# Exploring a minibinder's interface with a helix-turn-helix regulator

Target, a helix-turn-helix transcriptional regulator from Campylobacterota: MEIFYQDKTYNCSFELAVDMFGGKWKGLVLWNLNNGVMRNGELKRAIPKITQKMLTQTLRDLETHKLITRKVYQVVPPKVEYTITDEAKKLIPILQSIQDWGDYMVSNLTHNASAFEQ

Starting binder, 88 residues: MENLSEKGLELVEILADFSGADEVMKDSKEHLIERVKDAGIKASDIKEVLKVFKKALKEAPDSEKEEKADLKAMIKLMELAIKALENQ

A model of the two together, with the target as the first chain:
């Protein structure tokens, strides 16, 4: 079964889902936005390894897929706020499961102290 | 955002993505320069917006500390971008 979404085709719903929220940064942005509305700089500080360019691109992709909304306040200096959508909140249990698996992996690394000391 | 040109308004929209950034981050400077070039924004357009932001900083009450910090950071980034564009 082929799925058409935003000028792309997908072989299955899993492929679509991974394209929408997968990758290195999208999950981390959504994870942080579940705690409340955030500005660009707050997200950058919460994800310090992301570059400004990657954060801008990540937010654009998430907005395109309607997983976040962007609210611009037309003032000087300009202010932009990002909010997770109700659709994206359905992903939070999935992200929690990813966190849980990551915690399991960290616990295994803790039993190998050399991995953490280096 | 008074009587800014179309390119001036476009720059203000771009600057929104730099809200809360450290004013001297090399990463932010390089990214702003790339975005202004891609948008066809010239140093003269940046100088137009810079004037508005400097006036806003001068008039901002001391109680608006976060807004003043954003203004200072954006002004610095715009000054760095002007330098880069004029030194091509």
């Amino acid at each position: 079964m082929e799925i058409f979404y935003q000028d792309k085709t997908y072989n299955c719903s899993f492929e679509l889902a991974v394209d929408m929220f997968g990758g290195k940064w999208k999950g981390l942005v959504l994870w942080n936005l579940n705690n409340g509305v955030m500005r660009n700089g707050e997200l950058k500080r919460a994800i310090p390894k992301i570059t400004q360019k990657m954060l801008t691109q990540t937010l654009r992709d998430l907005e395109t897929h309607k997983l976040i909304t962007r609210k611009v306040y037309q003032v000087v200096p300009p202010k932009v706020e990002y909010t997770i959508t109700d659709e994206a909140k359905k992903l939070i249990p999935i992200l929690q499961s990813i966190q849980d698996w990551g915690d399991y992996m960290v616990s295994n690394l803790t039993h190998n102290a050399s991995a953490f000391e280096q | 955002m008074e009587n800014l040109s179309e390119k001036g308004l476009e720059l203000v929209e771009i600057l929104a993505d730099f809200s809360g950034a450290d004013e001297v981050m090399k990463d932010s400077k390089e990214h702003l320069i790339e975005r202004v070039k891609d948008a066809g924004i010239k140093a003269s357009d940046i100088k137009e917006v810079l004037k508005v932001f400097k006036k806003a900083l001068k008039e901002a009450p001391d109680s608006e500390k976060e807004e003043k910090a954003d203004l200072k950071a954006m002004i610095k980034l715009m000054e760095l971008a002007i330098k880069a564009l004029e030194n091509q």

The target site has a polar, largely basic patch, including R39, N40, K44, R45, Q52, K53 and R70, and a hydrophobic loop, V75 to P78. Binder helix 2 and the loop before it face the polar patch, while helices 1, 3 and 4 meet the hydrophobic loop. All structures and binding outcomes here are computed predictions, not measurements.

Each mutant is made from, and compared with, the best design so far. Below, residues are the binder's unless marked as the target's.

## 1. L15I/A56I

Q: L15I/A56I: keep or toss, binding-wise?

A: Toss; predicted binding worsens. In helix 3, I56 rests against target V76, which alanine only grazed, while position 15 still skims target P78. The added contact does not explain the loss.

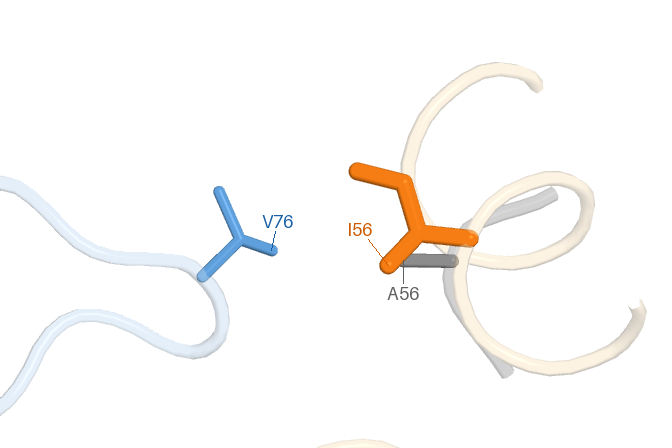
A56I beside target V76, with the old side chain gray, the new one orange and target residues blue. Each close-up shows one of several predicted models, with close polar atoms joined by dashes; the text follows the consensus of the predictions, so the two can differ.

## 2. V12F/H31Q

Q: What happens to binding when the binder carries V12F/H31Q?

A: Binding is predicted to deteriorate. F12 extends beyond target P78 to V75 and V76. In helix 2, Q31 keeps target K53 but loses histidine's packing against target Q52 and hydrogen bond to target T56, which may outweigh the hydrophobic gain.

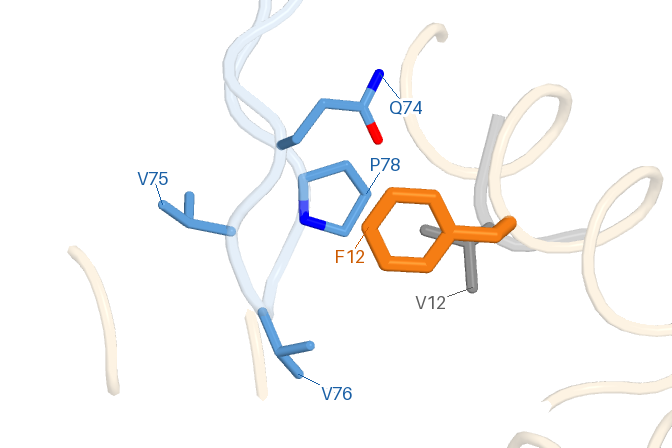
V12F with target Q74, V75, V76 and P78.

## 3. A21H/M74L

Q: Is A21H/M74L positive, negative or null for affinity?

A: Null, by prediction. Loop residue H21 lies against target N40, G41 and K44, where alanine only brushed the glycine. L74 holds target P78 but gives up target P77, so gain and loss may cancel.

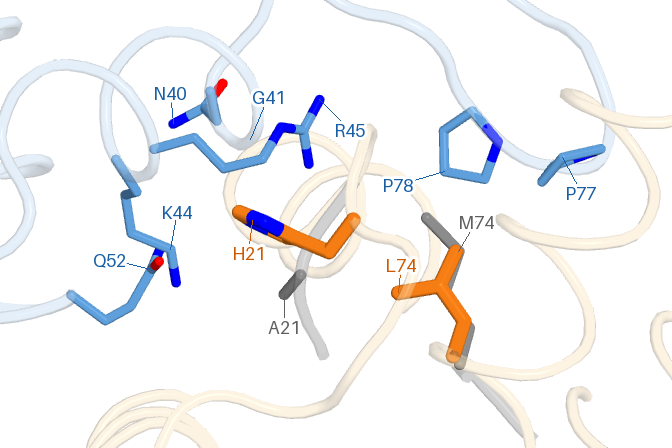
A21H/M74L with target N40, G41, K44, P77 and P78.

## 4. L15I/A56W

Q: Does L15I/A56W hurt or help binding?

A: It hurts predicted binding. I15 stays marginal, and W56 meets target V76 while F53 loses it, suggesting competition for that surface. Both mutants enlarging A56 also carry L15I, so neither position can be blamed alone.

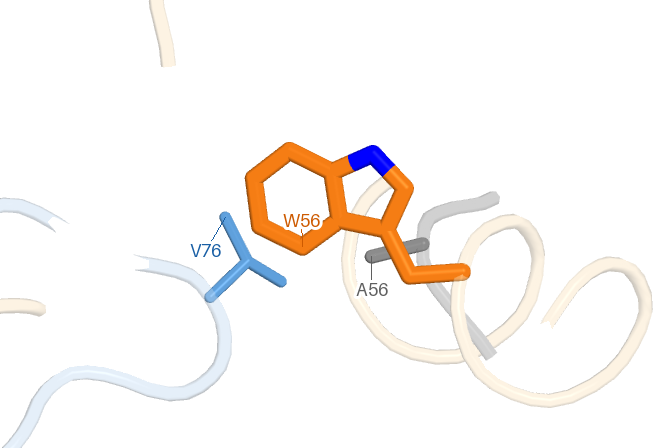
A56W beside target V76.

## 5. D22N

Q: True or false: D22N strengthens binding.

A: False; predicted binding is essentially unchanged. D22 has no stable contact here, and N22 only grazes target R45. M25 and D27 pick up target K44 without evident benefit.

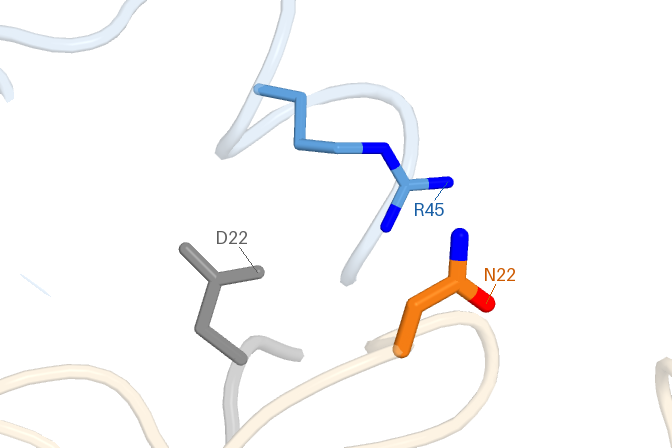
D22N near target R45, with the old binder laid onto the new pose.

## 6. S19Q/D27Q

Q: S19Q/D27Q: keep or toss?

A: Toss; modelled binding worsens. Q19 leans on target N40 but lacks serine's backbone hydrogen bond with target G41. Position 27 lets go of target T51 and Q52, and F18 also loses the latter. Longer side chains may fit these close polar contacts poorly.

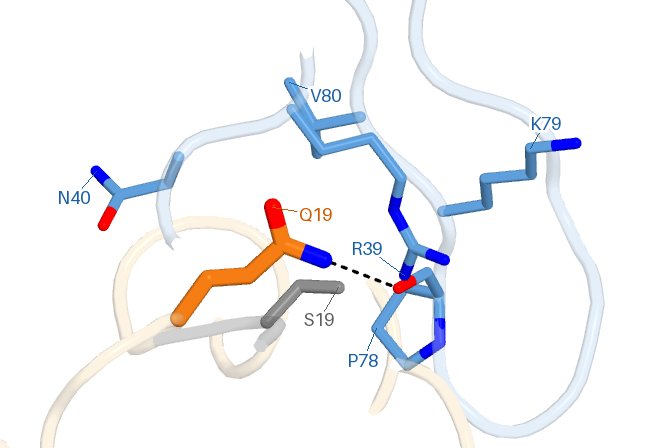
S19Q with target R39, N40, K79 and V80.

## 7. D17E

Q: Rate D17E as positive, negative or null for affinity.

A: Positive, by prediction, and D17E is carried forward. E17 keeps the salt bridge to target R70 and the backbone hydrogen bond to target N40, but drops bonds to target Q52 and Y82. A16 and S19 now reach target K79, and D22 meets target R45. The extra methylene may let these neighbours settle while preserving the charge pair.

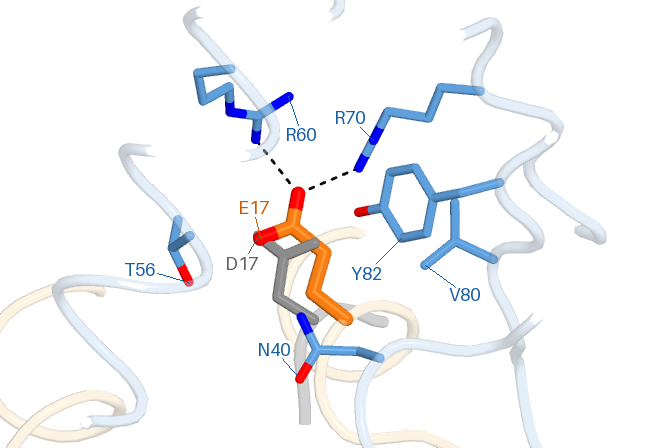
D17E with target N40, R70, V80 and Y82.

## 8. S19W/D22Q

Q: What happens to binding with S19W/D22Q?

A: Predicted binding deteriorates sharply. S19 had hydrogen bonds to the backbone of target G41 and V80, and D22 a salt bridge with target R45. The mutant cannot be placed reliably, so crowding by tryptophan and the lost charge are only plausible causes.

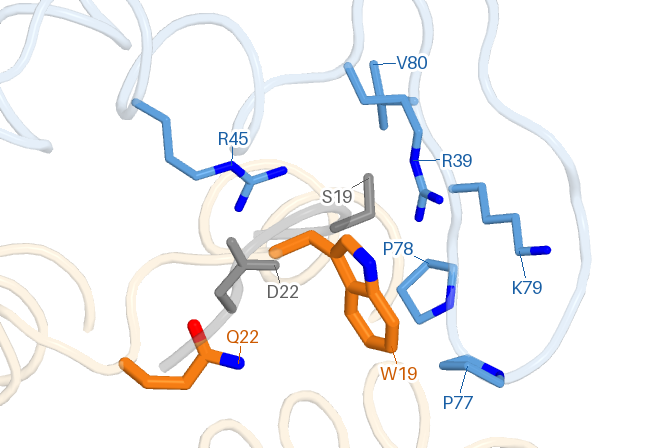
S19W/D22Q with target R39, R45, K79 and V80.

## 9. A16S/E67Y

Q: Say whether A16S/E67Y hurts or helps binding.

A: It hurts predicted binding badly. S16 trades packing against target K79 for a hydrogen bond to target R70. Y67 keeps target P77 and bonds to the backbone of target V76, while M1 loses target Q74. These exchanges do not readily explain so large a drop.

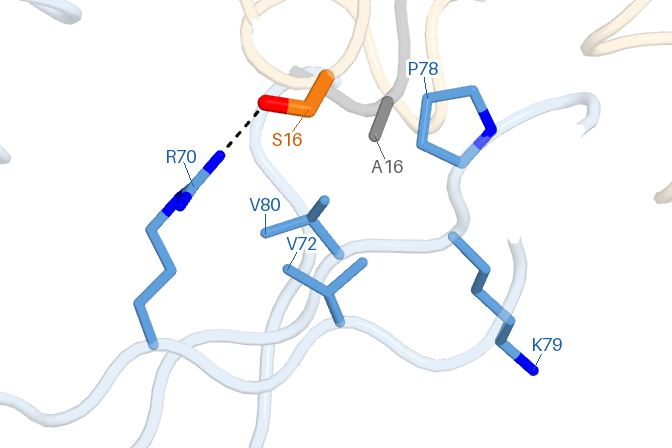
A16S with target R70, P78, K79 and V80.

## 10. E13R

Q: True or false: E13R strengthens binding.

A: False; computed binding stays about level. E13 only brushes target R70 and R13 finds no lasting partner, which probably explains why reversing the charge matters little.

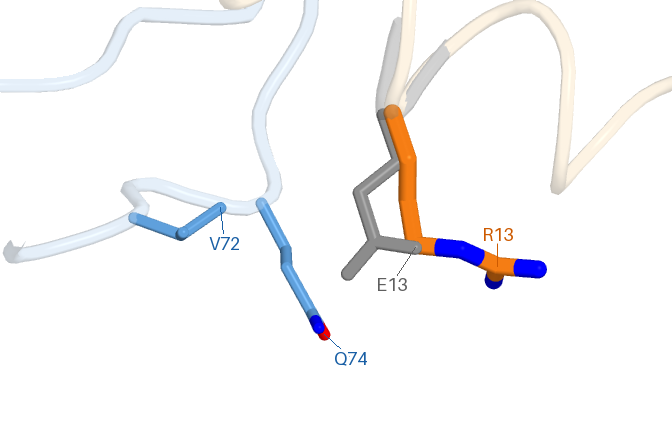
E13R with target V72 and Q74.

## 11. A16G/M25K

Q: A16G/M25K: keep or toss, binding-wise?

A: Keep; predicted binding improves, and both substitutions join D17E. G16 exchanges alanine's packing against target P78 and K79 for a backbone-to-backbone hydrogen bond with target V80, and S28 gains target Q52. Position 25 still only skims target K44. Removing the methyl may let helix 1 approach the target strand, though neither substitution is tested alone.

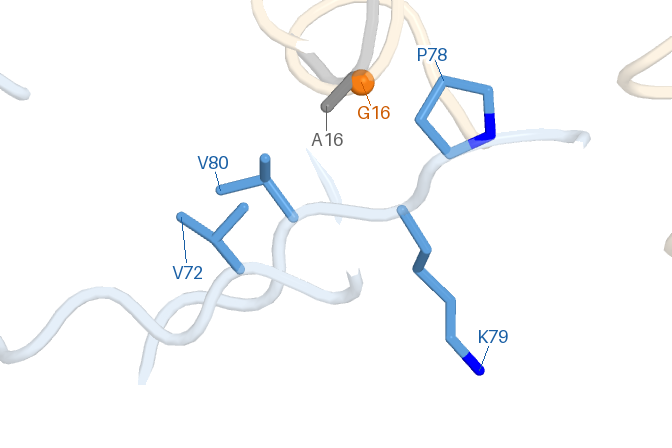
A16G with target P78, K79 and V80.

## 12. G20L

Q: What happens to binding when the binder carries G20L?

A: Binding is expected to deteriorate greatly. The backbone bond from G20 to target R45 disappears, and leucine finds nothing to hold. G16, S19 and S28 also lose hydrogen bonds to target V80, G41 and Q52, respectively. Glycine probably allows a loop shape or close approach that leucine cannot.

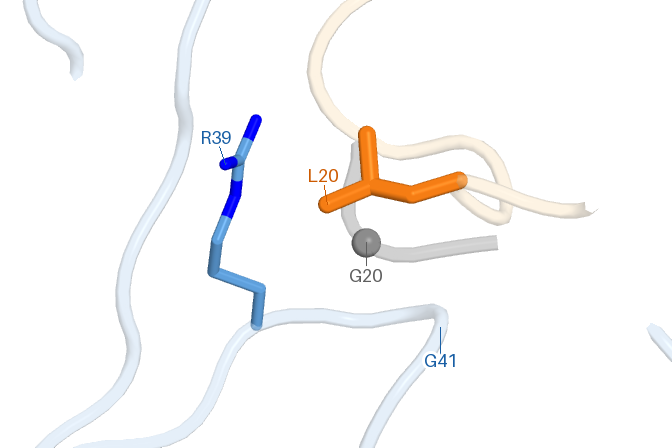
G20L with target R39 and G41.

## 13. V52I

Q: Is V52I positive, negative or null for affinity?

A: Null, as modelled. Both side chains sit at the fringe of target V76, so the added carbon seems to have little to do.

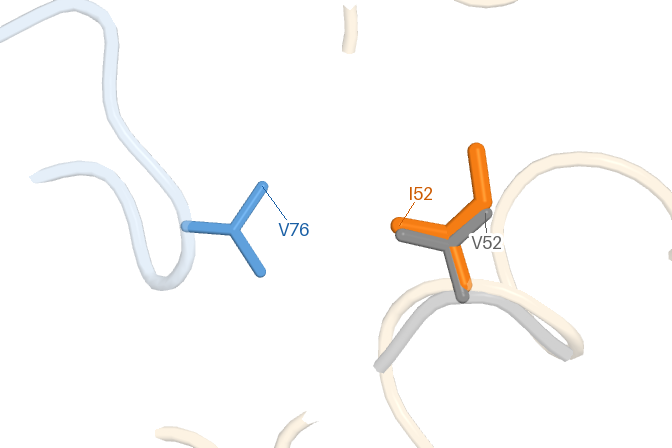
V52I beside target V76.

## 14. D27L

Q: Does D27L hurt or help binding?

A: It severely hurts predicted binding. In the best design so far, D27 forms a salt bridge with target K44 and a hydrogen bond to the backbone of target Q52. Leucine can make neither, a likely cause, although the mutant's own placement is uncertain.

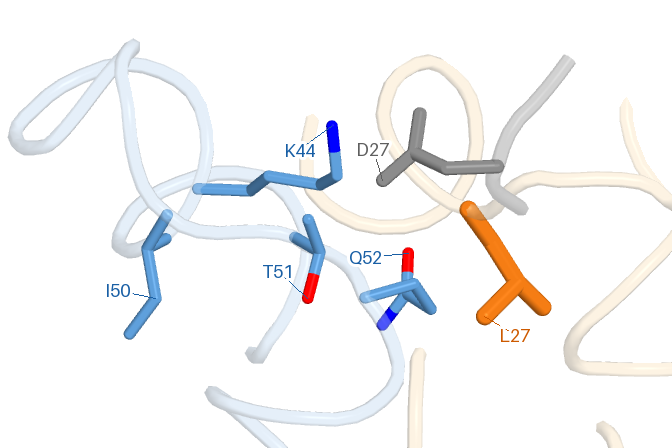
D27L laid onto the earlier design's pose, with target K44, T51 and Q52.

## 15. S19E/S28Y

Q: True or false: S19E/S28Y strengthens binding.

A: False; predicted binding gets weaker. E19 gains a salt bridge with target R39 but leaves target K79, and Y28 touches target Q52 without serine's hydrogen bond. G16, E17 and G20 lose their bonds to target V80, R70 and R45, suggesting that the added bulk shifts this segment.

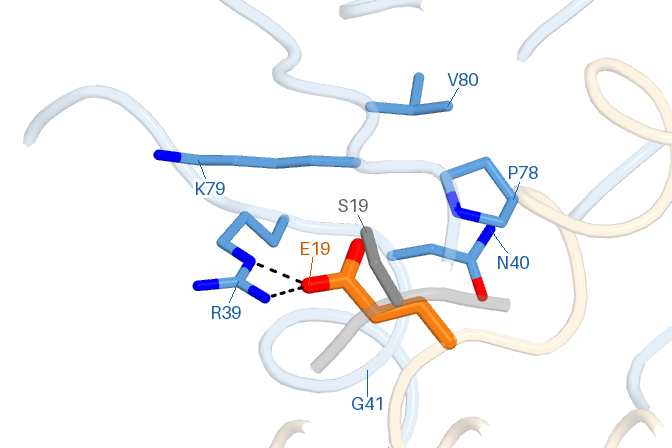
S19E with target R39, G41, K79 and V80.

## 16. V52L/D70R

Q: V52L/D70R: keep or toss?

A: Toss; computed binding is far worse. L52 reaches target V76, but D70R turns the salt bridge with target R39 into a meeting of positive charges. Despite a new bond to the backbone of target P78, backbone bonds from G16, S19 and G20 vanish. Repulsion is a plausible cause, though it is not isolated.

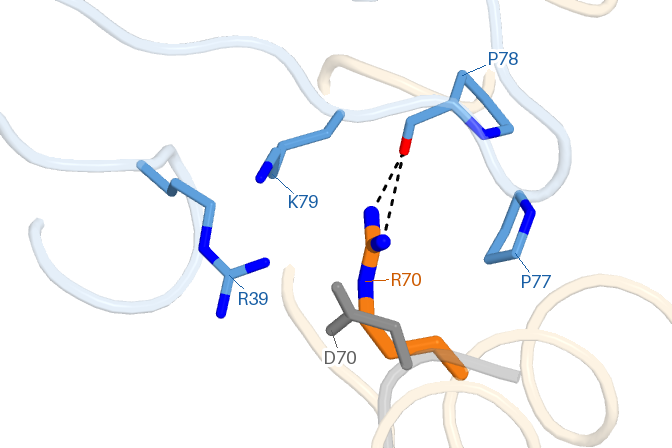
D70R with target R39, P77 and P78.

## 17. A21F/M74Q

Q: What happens to binding with A21F/M74Q?

A: Binding is predicted to improve, and both substitutions are kept. F21 covers target N40, G41 and Q52, a surface alanine hardly reached. Binder Q74 leaves target P77 but stays against target P78 and hydrogen bonds to its backbone. Since A21H/M74L was neutral, the phenyl ring, the new bond or both may be responsible.

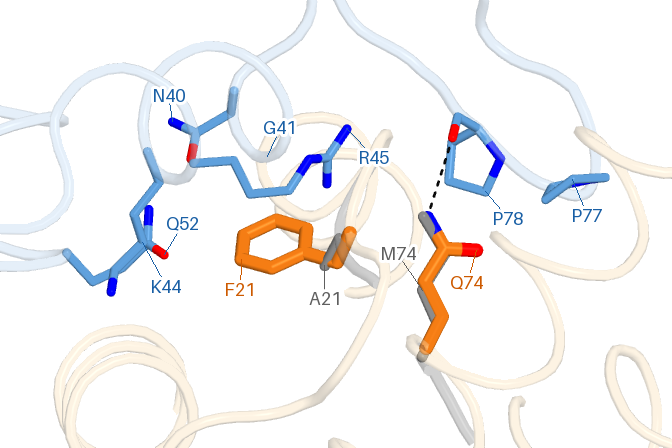
A21F/M74Q with target N40, G41, Q52, P77 and P78.

## 18. F21Y/R35L

Q: Rate F21Y/R35L as positive, negative or null for affinity.

A: Negative, by prediction. Y21 replaces packing against target N40 and Q52 with hydrogen bonds, and L35 removes a positive charge near target R60. Both look reasonable, so the contacts leave the loss unexplained.

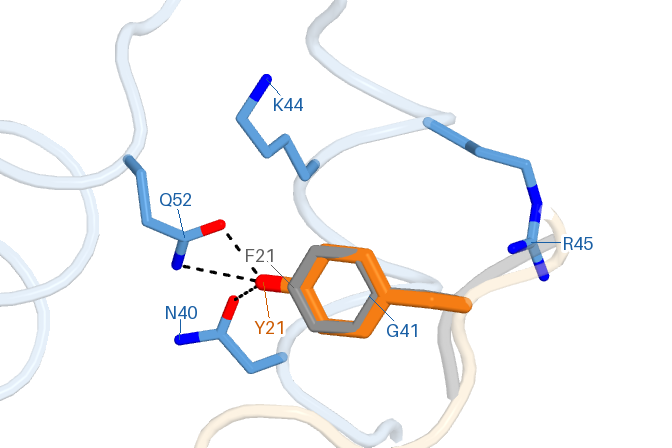
F21Y with target N40, G41 and Q52.

## 19. R35S/E67L

Q: Say whether R35S/E67L hurts or helps binding.

A: It hurts modelled binding. S35 removes the like charge near target R60, and L67 meets target P77 as glutamate did. E17 gains target V80 and Y82, while F18 loses target Q52. Both mutants lacking R35 fare worse, as do both lacking E67, but each carries another substitution, so the cause stays open.

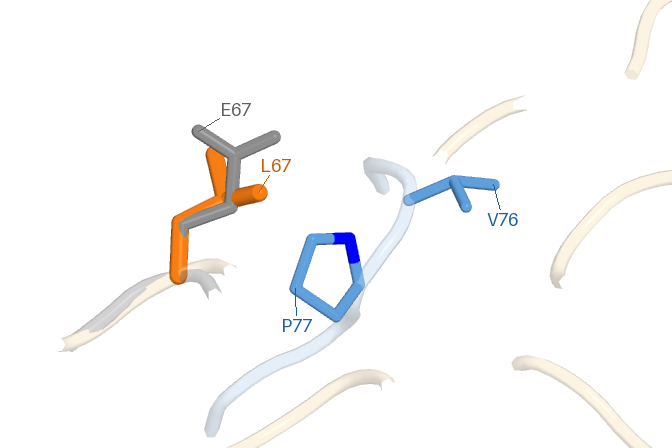
E67L with target V76 and P77.

## What the target wants

The best design overall carries A16G/D17E/A21F/M25K/M74Q and is predicted to bind far better than the start: MENLSEKGLELVEILGEFSGFDEVKKDSKEHLIERVKDAGIKASDIKEVLKVFKKALKEAPDSEKEEKADLKAQIKLMELAIKALENQ

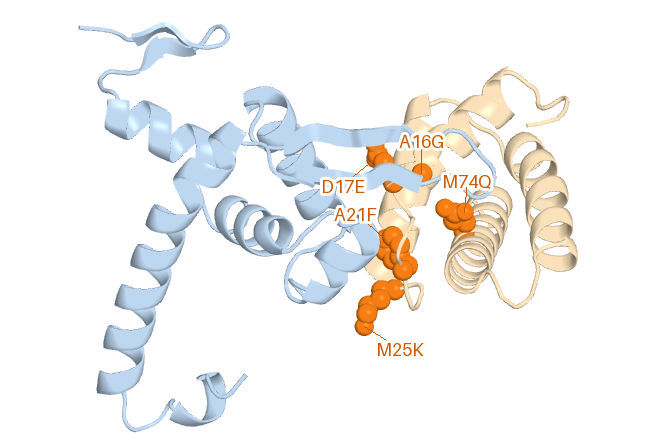
The final complex, target pale blue and binder pale orange, with side chains that differ from the start as orange spheres.

The predictions favor a close backbone fit at the end of helix 1 and in the following loop. Small residues G16, S19 and G20 hydrogen bond to target V80, G41 and R45, and the aromatic ring of F21 covers target N40, G41 and Q52.

Around this segment, they favor acids facing the target's basic residues: E17, D22, D27, E34 and D70 pair with target R70, R45, K44, K53 and R39, respectively. Polar S28 and H31 add hydrogen bonds to target Q52 and T56. Hydrophobic V12, F53 and L71 hold the target's V76 to P78 stretch, with binder Q74 bonding to its backbone. E34, F53 and L71 are never varied, so their roles rest on modelled contacts alone.

The predictions argue most directly against leucine at 20 or 27. Paired substitutions also caution against bulk at 19, a positive charge at 70, and replacing H31, R35 or E67. Larger hydrophobic side chains near target V76 bring no predicted gain in any mutant tried.